Student: An asparagine on a helix of the target, vacuolar protein sorting-associated protein 35, draws a cluster of hydrogen bonds from our starting nanobody. Here are the chains, each numbered sequentially.

Target: MYLFFRSQWHLNEASRALDCLKKAGRVAQQCMDGGVQAQLLAELLGRYALLRERGNEALTTNLIDAVIQKIREELANLDQSEEVEQITKHFHNTLQHLKNRMECPDPEGLGYEGLNLA

Starting nanobody: DVQLVESGGGLVQAGGSLGLSCAASGTTFLNLKSGWYRQAPGKQREMVATSFEGGVTEYADSAKGRFTISRDNAKNTVYLQMNSLKPEDTAVYYCNYLLLGSDFLVEDYWGQGTQVTVSS

Tutor: That is the target's Asn62, met by the binder's Lys33, Tyr37 and Asn96. Every structure here is a model, and every outcome is computed rather than measured.

Student: The starting design is our incumbent, then. Its Glu53, in CDR2, forms a salt bridge with target Lys70 but lies near target Glu73. What about Glu53Arg?

Tutor: It is predicted to bind more weakly, with no reliable pose. Arginine might suit Glu73, but it probably turns attraction to Lys70 into repulsion.

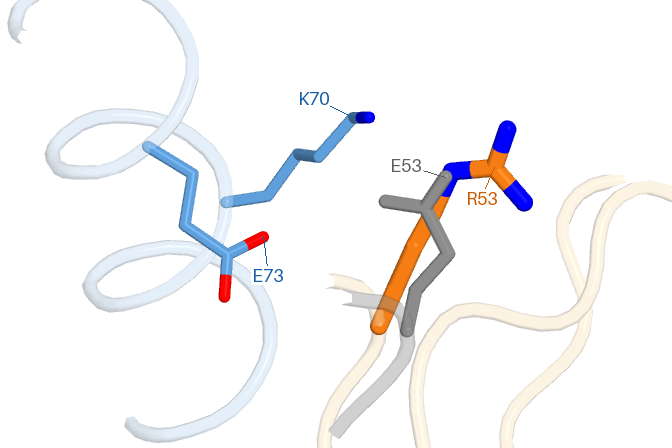
Glu53Arg overlaid on the incumbent's pose near Lys70 and Glu73, with the old side chain gray, the new orange and target residues blue. Dashes in these pictures mark polar contacts in a single prediction; the discussion ignores those that don't recur across predictions.

Student: Leu100, in CDR3, rests against target Gln29. How does Leu100Ile fare?

Tutor: The edit is computed to be unfavorable, and the pose is uncertain. Isoleucine is equally hydrophobic, but branching beside the backbone may fit poorly.

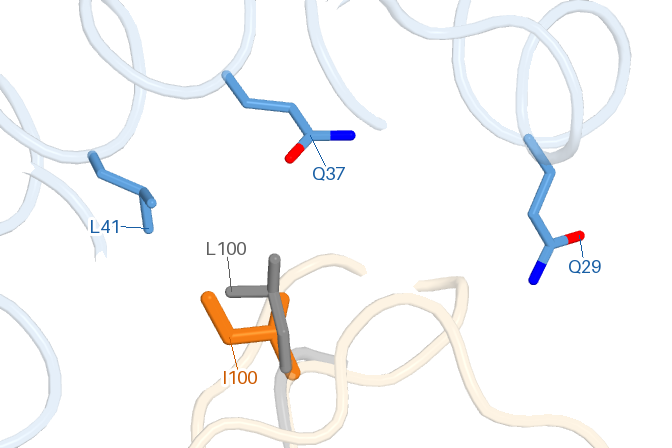
Leu100Ile with target Gln29, Gln37 and Leu41.

Student: And Leu100Asn, at that same Gln29 contact?

Tutor: Weaker binding is predicted, again without a dependable pose. Together with isoleucine, this suggests that leucine's particular shape matters.

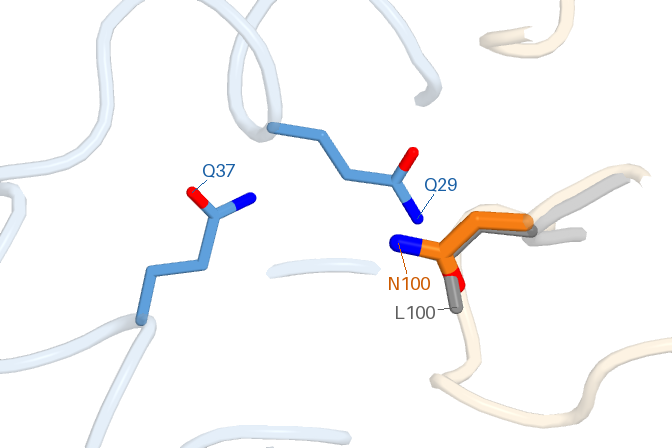
Leu100Asn overlaid on the incumbent's pose near target Gln29 and Gln37.

Student: Next door, Gly101 hydrogen-bonds to target Gln29 through its backbone. What does Gly101Ser do?

Tutor: It is predicted to improve binding and becomes the incumbent. The same bond persists, so contacts don't explain the gain; serine may restrict a flexible loop.

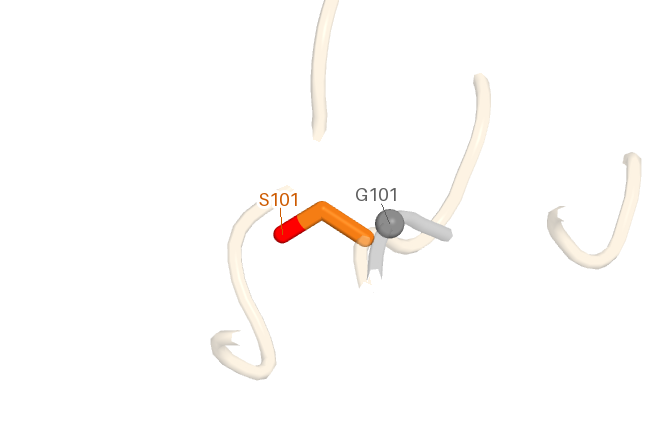
Close-up of Gly101Ser.

Student: Leu100 now makes a backbone hydrogen bond to target Gln29 as well as packing there. What about Leu100Asn in this setting?

Tutor: It is predicted to bind far more weakly, and its placement is unclear. Asparagine could keep a backbone bond, so lost nonpolar packing is the likelier cause.

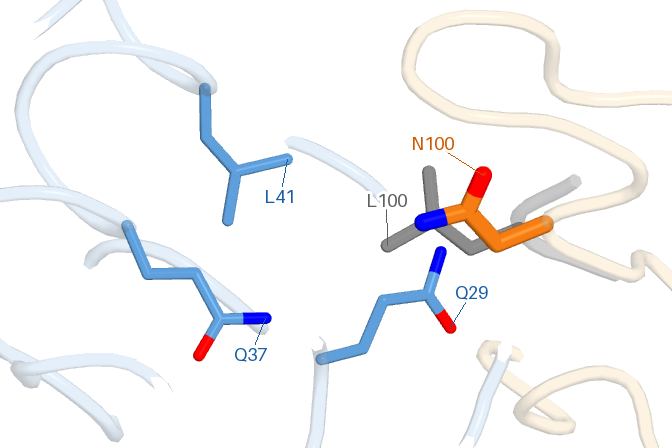
Leu100Asn overlaid on the incumbent's pose near target Gln29, Gln37 and Leu41.

Student: Leu32, in CDR1, packs against target Ala66 and Lys70, while Leu105, in CDR3, grazes target Leu44 and Tyr48. What of Leu32Phe/Leu105Ala?

Tutor: The pair is computed to be strongly unfavorable, with no trustworthy pose. The ring may crowd the helix, or alanine may remove support from the loop.

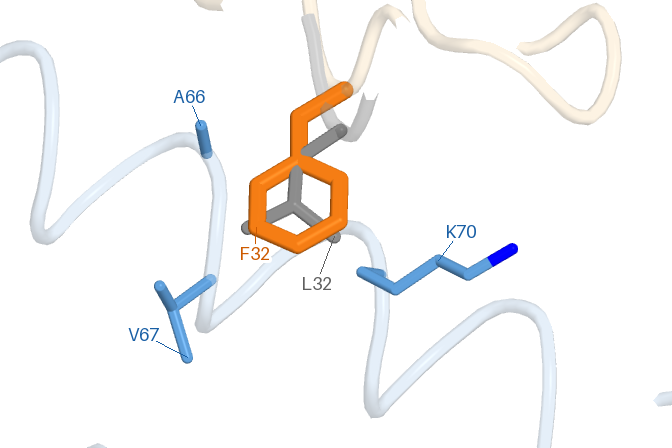
Leu32Phe with target Ala66, Val67 and Lys70.

Student: Leu30, in CDR1, brushes target Arg26, Gln29 and Lys70, and Asp103, in CDR3, has no lasting contact. How about Leu30Ile/Asp103Asn?

Tutor: Binding is predicted to be greatly impaired, and the pose is unresolved. Such faint contacts don't explain it, and neither edit can be singled out.

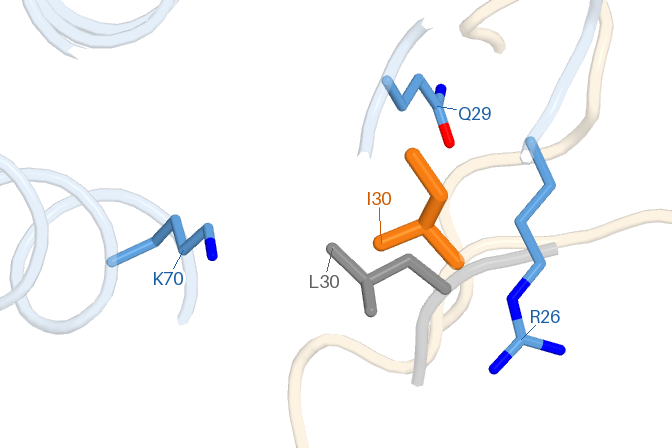
Leu30Ile overlaid on the incumbent's pose near target Arg26, Gln29 and Lys70.

Student: Ser102, in CDR3, lightly touches target Leu21, Lys22, Gly25 and Gln29. And Ser102Pro?

Tutor: This candidate is predicted to bind more tightly and takes over as incumbent. Proline packs against target Arg26, and its ring may hold the loop in a suitable bend.

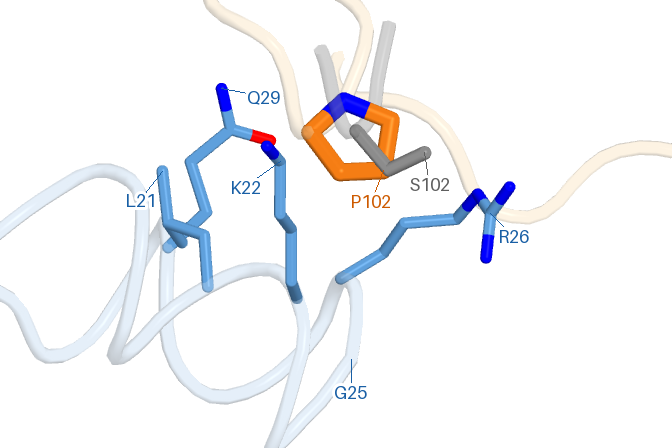
Ser102Pro with target Leu21, Lys22, Gly25, Arg26 and Gln29.

Student: Back at Leu32, against target Ala66 and Lys70, what does Leu32Thr do?

Tutor: Much weaker binding is predicted, with no convincing pose. Short, polar threonine probably cannot cover the alanine's methyl group and the lysine's hydrocarbon stem as leucine does.

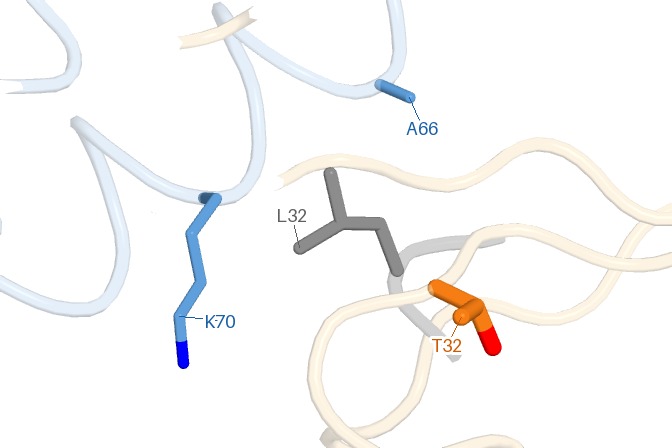
Leu32Thr overlaid on the incumbent's pose near target Ala66 and Lys70.

Student: Thr28, in CDR1, just reaches target Arg26, and Asp108, in CDR3, skims target Thr60. What about Thr28Asn/Asp108Glu?

Tutor: The pair is computed to be favorable and is carried forward. Asn28 has no steady partner, while Glu108 hydrogen-bonds to target Thr60 and Asn62. Binder Leu98 shifts its packing from Asn62 to Leu63, and binder Leu105 and Val106 pick up target Lys22 and Val67, respectively. Glutamate's longer reach plausibly helps, though the edits aren't separated.

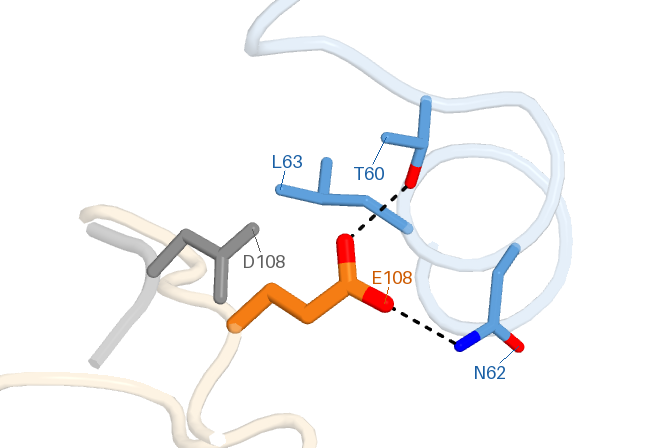
Asp108Glu with target Thr60, Asn62 and Leu63.

Student: In CDR2, Phe52 lies against target Asp65 and Gln69, and Glu58 now has no stable contact. How does Phe52Tyr/Glu58Asn fare?

Tutor: It is predicted to improve binding, giving a new incumbent. Tyrosine keeps the packing and adds a hydrogen bond to Asp65. Asn58 has no steady contact either, but removes a negative charge that started near Asp65, so either edit could contribute.

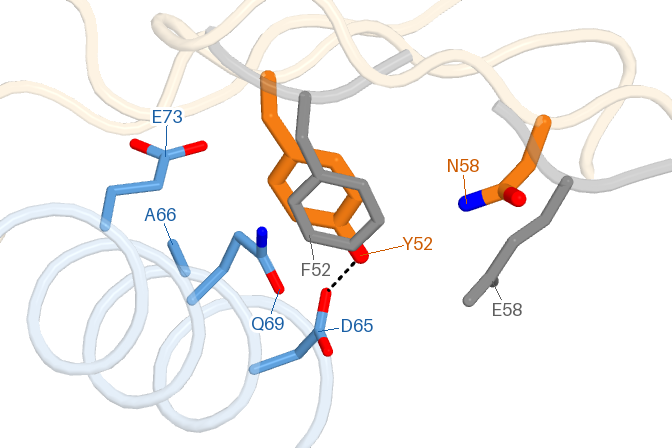
Phe52Tyr/Glu58Asn with target Asp65, Ala66, Gln69 and Glu73.

Student: What about Tyr52Leu/Glu53Thr, where the tyrosine meets target Asp65 and Gln69 and the glutamate pairs with target Lys70?

Tutor: That candidate is predicted to bind far more weakly and cannot be placed reliably. It gives up the ring, its hydroxyl and the salt-bridging charge together.

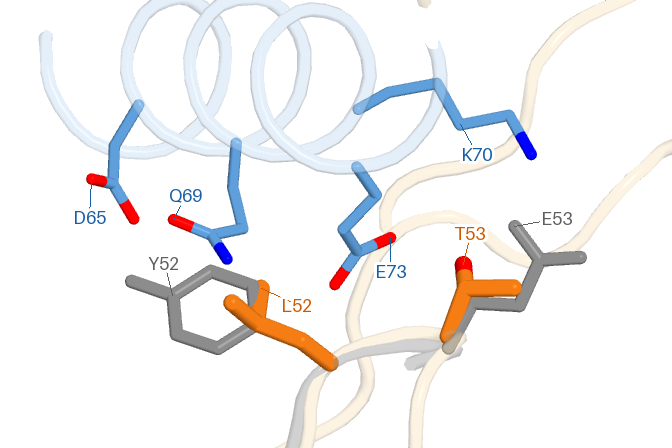
Tyr52Leu/Glu53Thr overlaid on the incumbent's pose near target Asp65, Gln69, Lys70 and Glu73.

Student: And Tyr52Leu alone, at those Asp65 and Gln69 contacts?

Tutor: It too is computed to be strongly unfavorable, with a doubtful pose, so this edit suffices for a large loss. Phenylalanine served here without a hydroxyl, which suggests the flat ring matters.

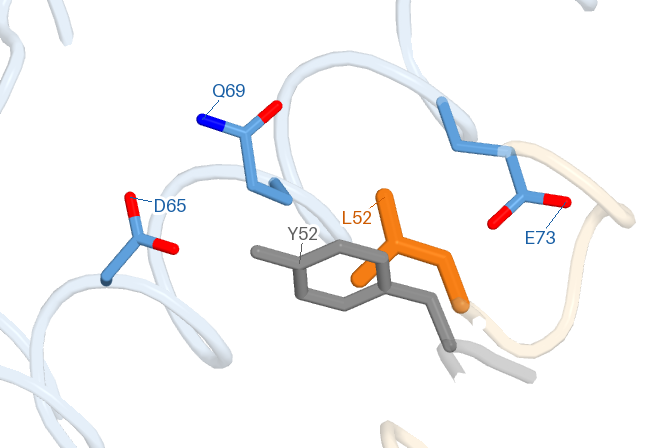
Tyr52Leu with target Asp65, Gln69 and Glu73.

Student: Asp103 now grazes target Lys22, and Leu105 only brushes target Leu44 and Tyr48. What does Asp103Ala/Leu105Pro do?

Tutor: It is predicted to impair binding. Ala103 still grazes Lys22, and Pro105 packs against Lys22, Leu44 and Tyr48. Losing a charge near the lysine, or constraining the backbone, may outweigh that closer packing.

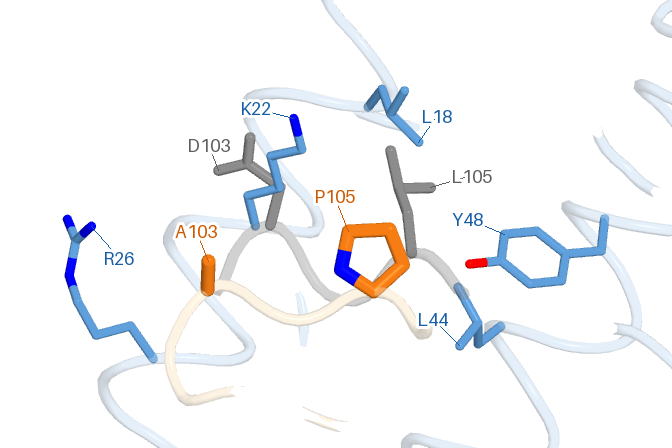
Asp103Ala/Leu105Pro with target Leu18, Lys22, Arg26, Leu44 and Tyr48.

Student: Leu32 rests on target Lys70, and Gly54, in CDR2, makes a backbone hydrogen bond to target Glu73. How about Leu32Phe/Gly54Leu?

Tutor: Far weaker binding is predicted, and no pose is credible. Both edits add bulk beside the helix, and glycine may permit a turn that leucine resists. Leu32Phe never appears alone, so its share is unknown.

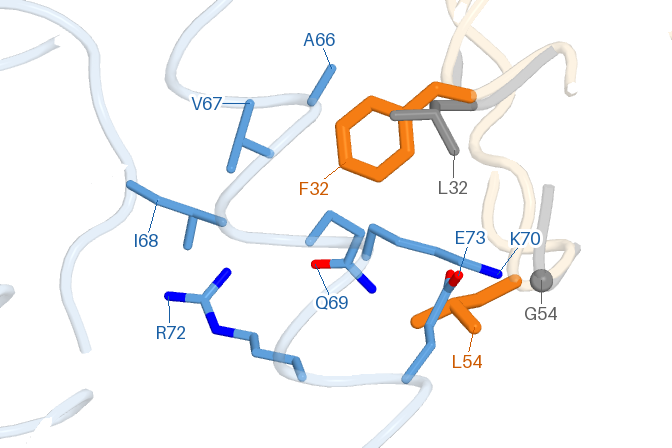
Leu32Phe/Gly54Leu overlaid on the incumbent's pose near target Ala66, Lys70 and Glu73.

Student: Lys33, in CDR1, hydrogen-bonds to target Asn62, forms a salt bridge with Asp65 and packs on Ala66. Phe104, in CDR3, nestles among target Leu18, Leu21, Met32, Gln37, Leu40 and Leu41. What of Lys33Ser/Phe104Tyr?

Tutor: The pair is predicted to impair binding severely. Ser33 merely brushes Ala66. Tyr104 hydrogen-bonds to Gln37 but keeps only the packing on Leu40 and Leu41. Binder Glu108 loses its bond to Thr60, while binder Leu98 and Val106 trade Leu63 and Val67 for Asn62 and Tyr48. The missing salt bridge, a hydroxyl in a greasy pocket, or both could be responsible.

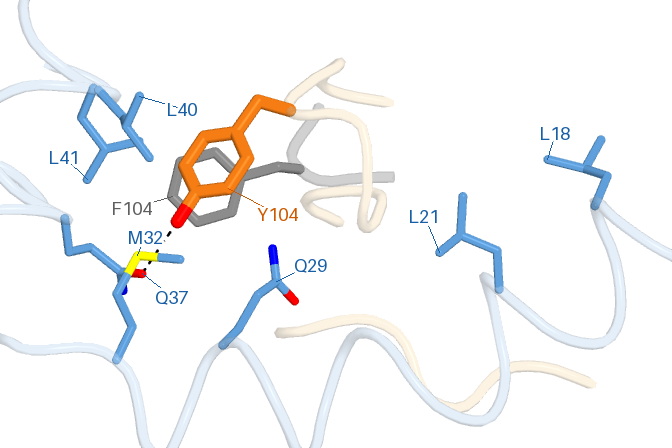
Phe104Tyr with target Leu18, Leu21, Met32, Gln37, Leu40 and Leu41.

Student: Leu30 now just reaches target Lys70, and Pro102 sits against target Arg26. And Leu30Ile/Pro102Arg?

Tutor: Predicted binding is essentially unchanged, so the incumbent stays. Ile30 has no steady contact, Arg102 skims target Arg26, Gln29 and Gln30, and binder Val106 gains packing on target Tyr48. These positions may be tolerant here, or the effects may cancel.

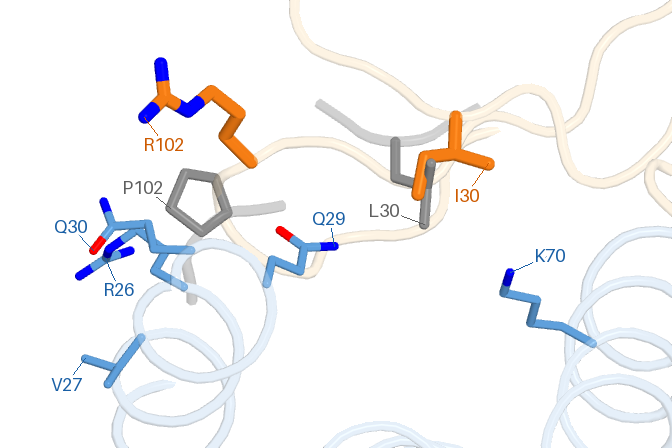
Leu30Ile/Pro102Arg with target Arg26, Gln29, Gln30 and Lys70.

Student: Which design comes out best overall?

Tutor: The one carrying Thr28Asn/Phe52Tyr/Glu58Asn/Gly101Ser/Ser102Pro/Asp108Glu. It is predicted to bind far more tightly than the start, with a confidently modeled interface.

Final nanobody: DVQLVESGGGLVQAGGSLGLSCAASGTNFLNLKSGWYRQAPGKQREMVATSYEGGVTNYADSAKGRFTISRDNAKNTVYLQMNSLKPEDTAVYYCNYLLLSPDFLVEEYWGQGTQVTVSS

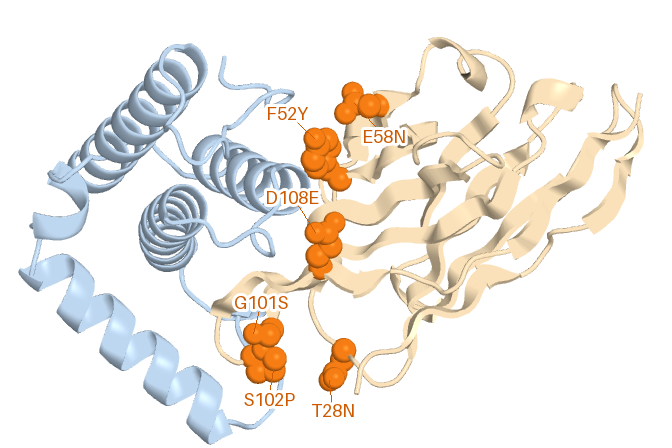
The final complex, with the target pale blue, the binder pale orange and side chains that differ from the start as orange spheres.

Student: So what does this target want from a binder?

Tutor: Along the helix from target Asn62 to Glu73, the predictions favor matched polar partners: binder Asn96 and Glu108 for Asn62, Lys33 for Asn62 and Asp65, and Glu53 for Lys70. They also favor an aromatic ring at binder position 52, with tyrosine able to bond to Asp65, and leucine at 32 against Lys70.

In CDR3, the modeled interface rests on Phe104 in the target's leucine-rich pocket, Leu98 and Val106 against target Leu63, and Leu100 against target Gln29. Serine at 101 and proline at 102 are favored, perhaps for shaping the loop.

The predictions argue against arginine at 53, leucine at 52, threonine at 32, and isoleucine or asparagine at 100. With less certainty, since the evidence comes from paired edits, they discourage adding bulk at 32 or 54, shortening Lys33, adding a hydroxyl to Phe104, and replacing Asp103 or Leu105.